Interviewer: The target is a cupin superfamily barrel domain protein from Negativicutes.

Target sequence: MSVFPEIIRHIPQRDYGIEGLTVRVDHTSTGTVYFVSAEKEVHFPEHAHAEQWTIVVSGKCLLTMDGATRTYQQGDTYVIPGNKKHQITLCAGYAEVDYVDDPCDGEA

Starting antibody Fv, numbered sequentially along each chain: VH: EVTLKESGPALVKPTQTLTLTCTFSGFSLNKGYVALGWIRQPPGKALEWLANIESDVLKSYNPSLKNRLTISKDTSKNQVVLTMTNMDPVDTATYYCARIYKFNLDVWGQGTMVTVSS VL: DIQMTQSPSSLSASVGDRVTITCLASEDIYNYLAWYQQKPGKAPKLLIYAADNLESGVPSRFSGSGSGTDYTLTISSLQPEDFATYYCQQYQSSSYTFGGGTKVEIK

The predicted pose of the binder on its target:
């Protein structure tokens, strides 16, 4: 049984060709909500984007930021500041919900 | 103003690799709600989606063509490059690049016609 | 892949007529459907997204409706500039698919 309920499982999926990764995306007027689950361990290389708030729904992840690696697990939340370089590993059985800021249309 | 322009060869021989470049302006590919897609249209036929790129690591491909397609970007030049291997006469089409804004292909380039023939 | 079946493949109508184009998805697409207009020799232009939302700058005579697998584009009063081919496209799945198109000809 998926961690996410049926009302989320019909939201459009983005397939990035990564085995075991499922990403569903809901674009709002102010930000983008990501529903992420990983059946297998997934490594994302170092990157940056707009400010992100995350709640861990199940499993755990390892977030590397400012030279430090921290583990977050079910019920934890964390914030990645806008334009902050970070790297993340999702352990097998992981799920999270992200809210990522969408800059206004007039911003570069 | 958002603009996109396709460039590449007008004629390709069978088995050759096609390389297309999309030069864009007025937006950047470093935001989660903006991506760039490639779509083709054989003469007189329906549109067919080929690939999307959001970032250097976040890319997707039409499953029926994924073994022939590679998409990449050069942020220093505001360019996206699509390569398609082993071209065949059935791949003759107009090739478009387009901006994807929150899933939708909202701004398209003018397209470039590619003919595959001996 | 989600198949999109568009009907009719072509139609002829007079200026001022109400025109209806239908699009059937092979499975529920939850209103994640767009409509495009393409004039001869030109790139497609986005008209409608999320089944019933008009893109900015699109005339109000265009409207979209439907749910589940059945979707409709309506032109309430056909104008000479509406001579074009219309395509539906689903984006519910990660593999975008288009309908076969409907060519609208002005009598």

Designer: Every structure and binding effect here is a prediction, and nothing is measured.

Interviewer: What does the first trial, heavy Y33F in CDR-H1, do?

Designer: It is predicted to be harmless. Tyrosine rests against target Asp102 and Pro103 and hydrogen-bonds to the Pro103 backbone. Phenylalanine, lacking the hydroxyl, keeps only the Asp102 contact, so that bond seems dispensable. The starting design remains the parent, meaning the best so far.

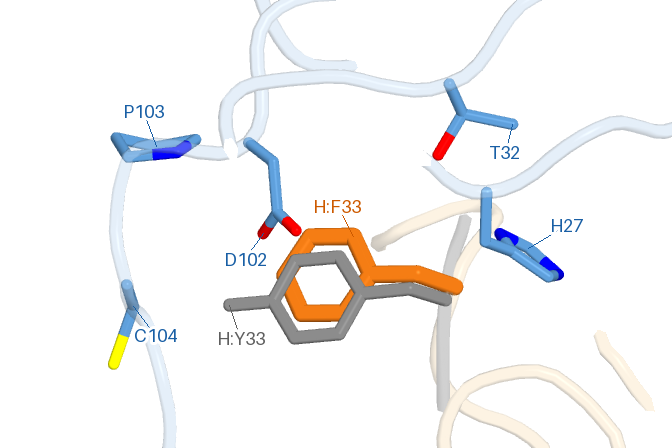
Heavy Y33F, with the old side chain gray, the new one orange, and target residues, including Asp102 and Pro103, blue. Throughout, dashed lines are the polar contacts of just the one model drawn; the text counts only contacts that most of the models share.

Interviewer: And the smaller heavy Y33T?

Designer: This too is predicted to be harmless. Threonine gives up target Pro103 but touches Asp102 and hydrogen-bonds to it, which may offset the missing ring. With no gain, tyrosine stays.

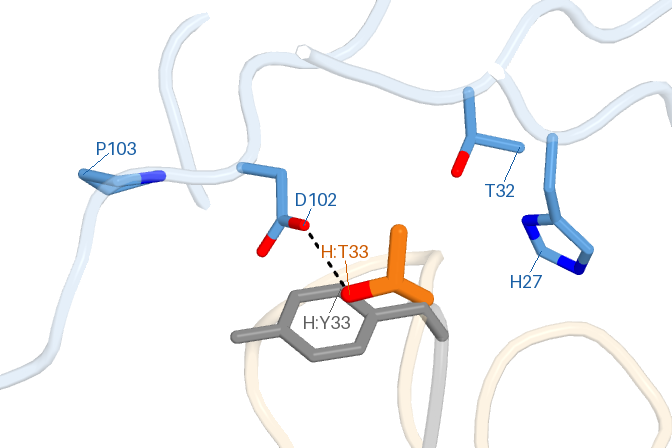
Heavy Y33T beside target His27, Thr32, Asp102 and Pro103.

Interviewer: What about light S94D in CDR-L3?

Designer: That replacement is predicted to be harmful. Serine lies against target Arg14 and Asp15. Aspartate loses the arginine contact and puts its negative charge close to Asp15, so repulsion is the likely cost.

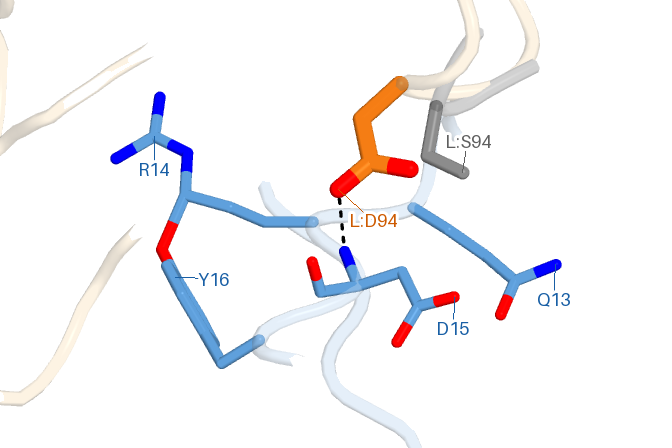
Light S94D with target Gln13, Arg14, Asp15 and Tyr16.

Interviewer: How does light Y32V in CDR-L1 fare?

Designer: It is predicted to be very harmful. The parent's tyrosine sits against target Pro12, a favorable pairing of aromatic ring and proline. Valine may be too short to replace it, but the variant has no reliably modelled binding position, so its contacts are unknown.

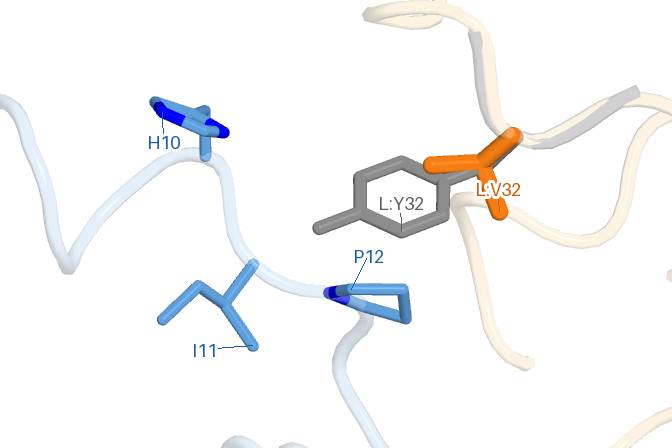
Light Y32V laid onto the parent's pose, near target His10, Ile11 and Pro12.

Interviewer: Back in CDR-H1, what happens with heavy Y33W?

Designer: Tryptophan is predicted to be very harmful. The complex cannot be modelled with confidence, leaving the fate of the contacts with target Asp102 and Pro103 unclear. Since tyrosine, phenylalanine and threonine all fit, the double ring is plausibly too bulky.

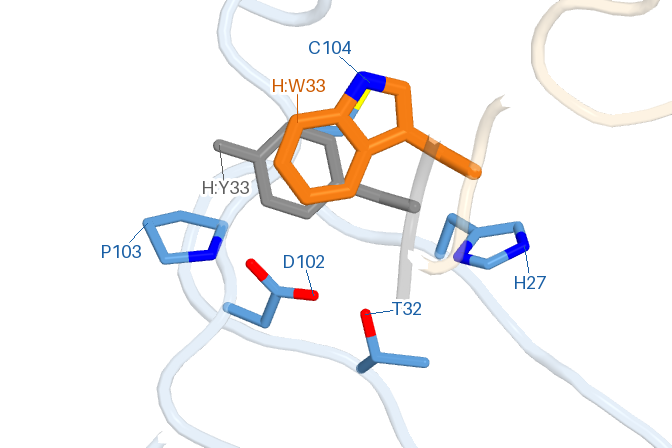
Heavy Y33W with target His27, Asp102, Pro103 and Cys104.

Interviewer: And next door, heavy G32D?

Designer: The prediction is a harmless change, so the parent stands. Glycine only grazes target His27 and Tyr34. Aspartate meets target Thr32 and Tyr34, hydrogen-bonding to Tyr34 and, through its backbone, to Arg14. Light Ser94 also gains contact with target Gln13. The cost of stripping water from a charged group may cancel these additions.

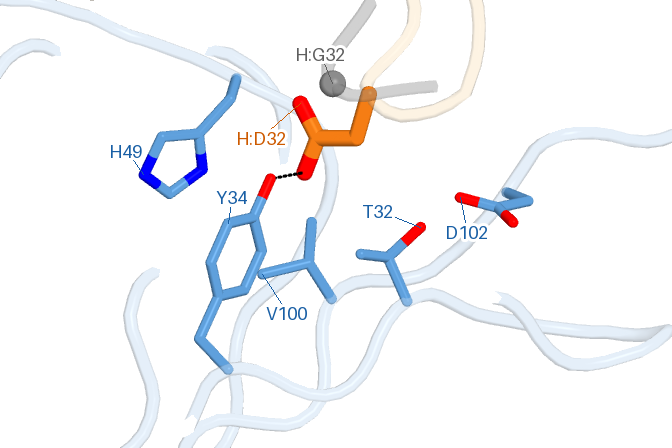
Heavy G32D among target Thr32, Tyr34 and Asp102.

Interviewer: What does light Y91F do in CDR-L3?

Designer: Removing that hydroxyl is predicted to be harmful. Either ring just brushes target Pro12, but the binder shifts and heavy Lys102 loses its hydrogen bond to the target Thr28 backbone. Tyrosine may help position the loops, though its own target contact doesn't explain the result.

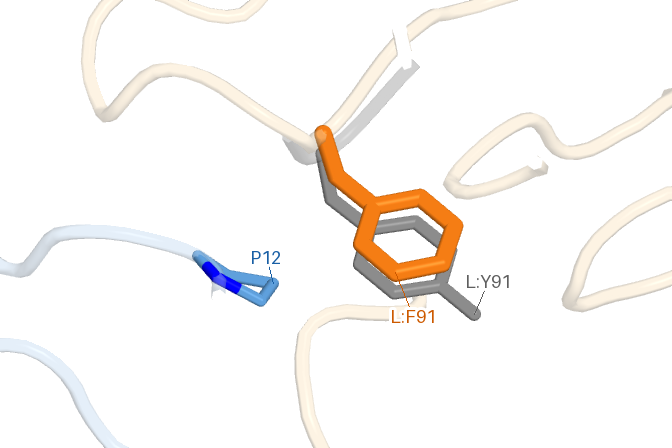
Light Y91F near target Pro12.

Interviewer: How about light Y30R in CDR-L1?

Designer: It is predicted to be harmful. Tyrosine leans on target His10, whereas arginine contacts and hydrogen-bonds to target His43, with the binder docked differently. The new bond apparently cannot make up for losing the original arrangement.

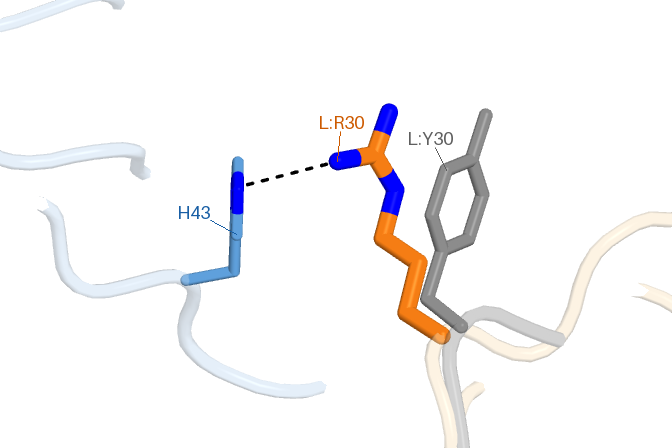
Light Y30R beside target His43, with the parent laid onto the new pose.

Interviewer: What comes of light Q92S in CDR-L3?

Designer: Serine here is predicted to be harmful. Glutamine hydrogen-bonds to the backbone of target His10, while serine, probably too short for that, only skims Pro12 and Gln13. The binder shifts, heavy Lys102 loses its bond to target Thr28, and heavy Phe103 leaves target Arg14.

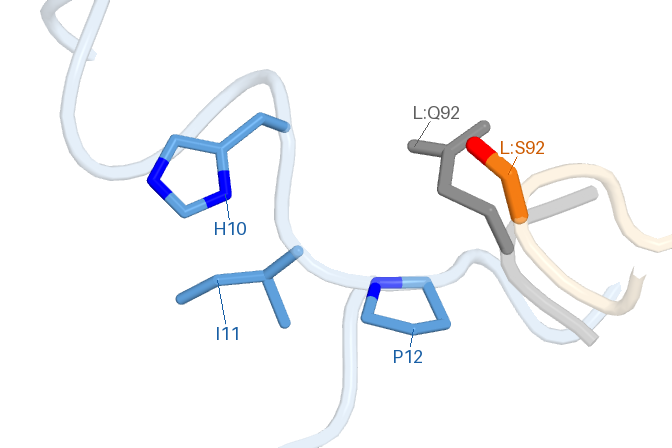
Light Q92S with target His10, Ile11 and Pro12.

Interviewer: And heavy Y101E in CDR-H3?

Designer: This replacement is predicted to be harmful. Neither residue touches the target consistently, yet the binder moves. Heavy Glu54 and Lys102 lose their hydrogen bonds to target Tyr16 and Thr28, respectively, and heavy Phe103 parts from target Arg14. The tyrosine may support the loop's shape in a way glutamate cannot.

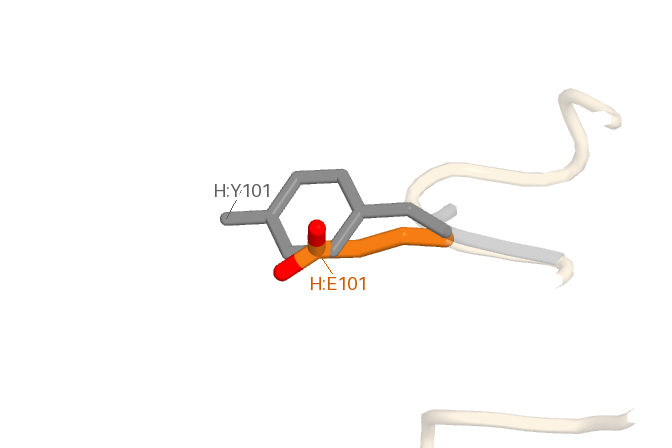
Heavy Y101E with the parent laid onto the new pose and no target residue close enough to draw.

Interviewer: What about light S93I in CDR-L3?

Designer: It is predicted to be helpful, and this variant becomes the parent. Serine hardly reaches target Gln13, while isoleucine fits against both Gln13 and Asp15. Even polar residues offer carbon surfaces that a hydrophobic side chain can cover. That seems to outweigh two lost contacts, heavy Phe103 with target Arg14 and light Ser94 with target Asp15.

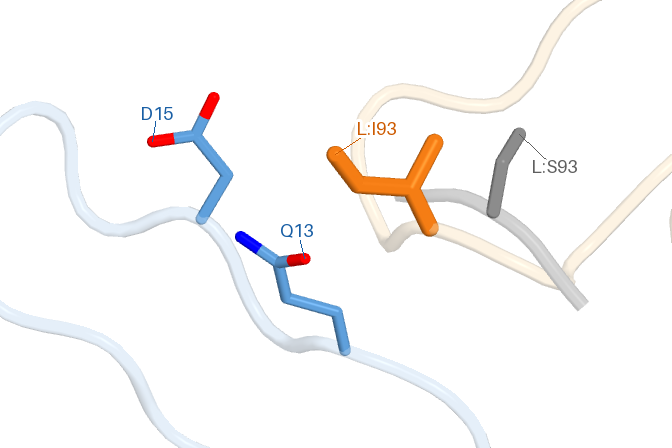
Light S93I beside target Gln13 and Asp15.

Interviewer: On that parent, how does heavy F27W in CDR-H1 fare?

Designer: The larger ring is predicted to be harmless. Neither residue makes lasting contact with the target, which fits the lack of change, and phenylalanine stays.

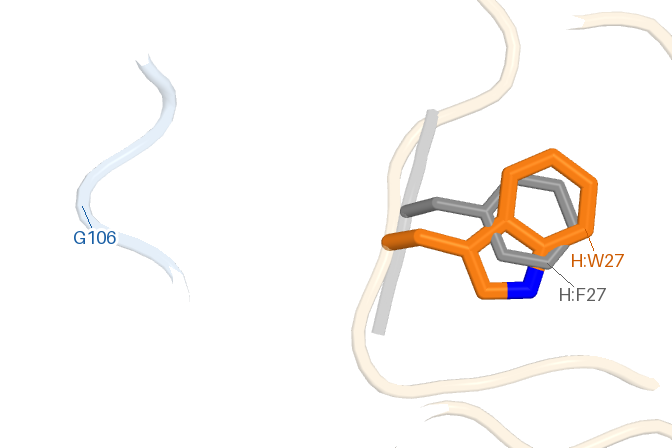
Heavy F27W with target Gly106.

Interviewer: What happens with light Y30I?

Designer: Isoleucine is predicted to be very harmful. It still touches target His10, as tyrosine does, but light Gln92 loses its hydrogen bond to that residue's backbone. Together with the arginine trial, this suggests that tyrosine's flat ring helps seat His10 against the light chain.

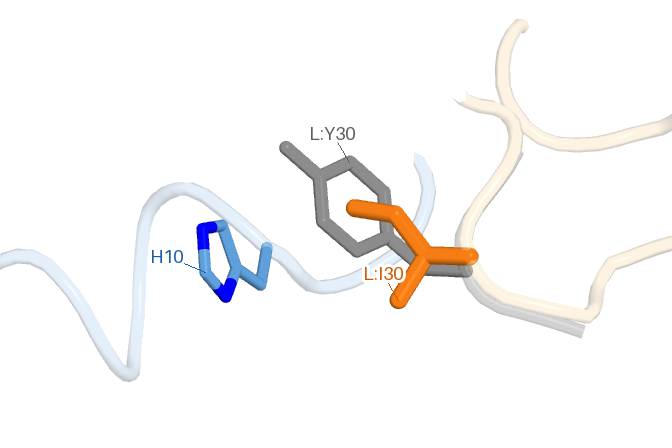
Light Y30I next to target His10.

Interviewer: And heavy G32S?

Designer: This one is predicted to be helpful and is carried into the new parent. Glycine in the outgoing parent makes a backbone hydrogen bond to target Tyr34. Serine instead nestles against target Thr32 and hydrogen-bonds to Thr32 and Asp102, also bonding to Asp102 through its backbone. Heavy Lys31 gains contact with target Asp102, and heavy Tyr33 trades its bond to the target Pro103 backbone for packing against His27 and Pro103. A small neutral hydroxyl probably suits this spot beside an acidic residue better than aspartate does.

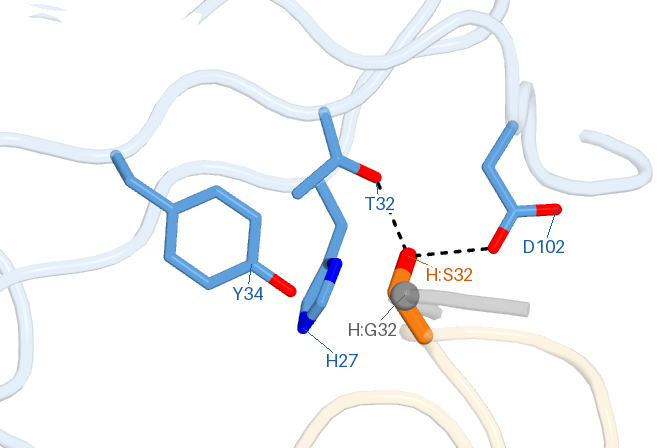
Heavy G32S among target His27, Thr32, Tyr34 and Asp102.

Interviewer: What does light Q92W do?

Designer: It is predicted to be harmful. Tryptophan spreads over target His10, Ile11, Pro12 and Arg24 and retains the backbone-to-backbone bond with Gln13, but loses glutamine's hydrogen bond to the His10 backbone. Serine loses it too, suggesting that this bond matters more than added surface.

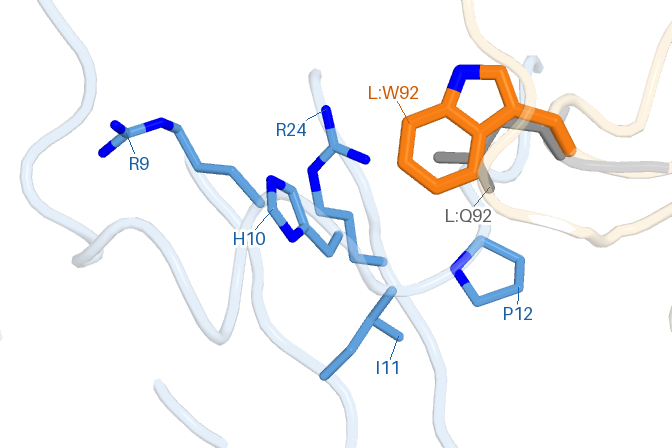
Light Q92W with target His10, Ile11, Pro12 and Arg24.

Interviewer: Which design is best overall?

Designer: The one carrying heavy G32S/light S93I. It is predicted to be far better than the start, with a confidently modelled interface.

Its sequence: VH: EVTLKESGPALVKPTQTLTLTCTFSGFSLNKSYVALGWIRQPPGKALEWLANIESDVLKSYNPSLKNRLTISKDTSKNQVVLTMTNMDPVDTATYYCARIYKFNLDVWGQGTMVTVSS VL: DIQMTQSPSSLSASVGDRVTITCLASEDIYNYLAWYQQKPGKAPKLLIYAADNLESGVPSRFSGSGSGTDYTLTISSLQPEDFATYYCQQYQISSYTFGGGTKVEIK

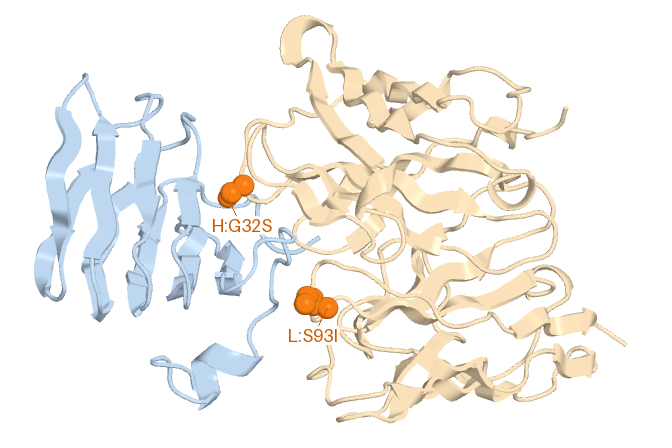
The whole final complex, target pale blue and binder pale orange, with heavy G32S/light S93I as orange spheres.

Interviewer: So what does this target want from a binder?

Designer: On the light chain, the predictions favor tyrosines at 30 and 32 against target His10 and Pro12, and glutamine at 92 to reach the His10 backbone. They also favor hydrophobic isoleucine at 93 over target Gln13 and Asp15, and neutral serine at 94.

On the heavy chain, they favor a small hydrogen-bonding residue at 32 for target Thr32 and Asp102, and accept tyrosine, phenylalanine or threonine at 33. In the final model, heavy Glu54 forms a salt bridge with target Arg14 and a hydrogen bond with Tyr16, while heavy Phe103 covers target Pro12, Arg14 and His27, though no trial varies either position.

The predictions argue against tryptophan at heavy 33, negative charge at light 94, and giving up the light Gln92 bond or either CDR-L1 ring. They also favor keeping light Tyr91 and heavy Tyr101, which seem to steady the binder despite little target contact at the start.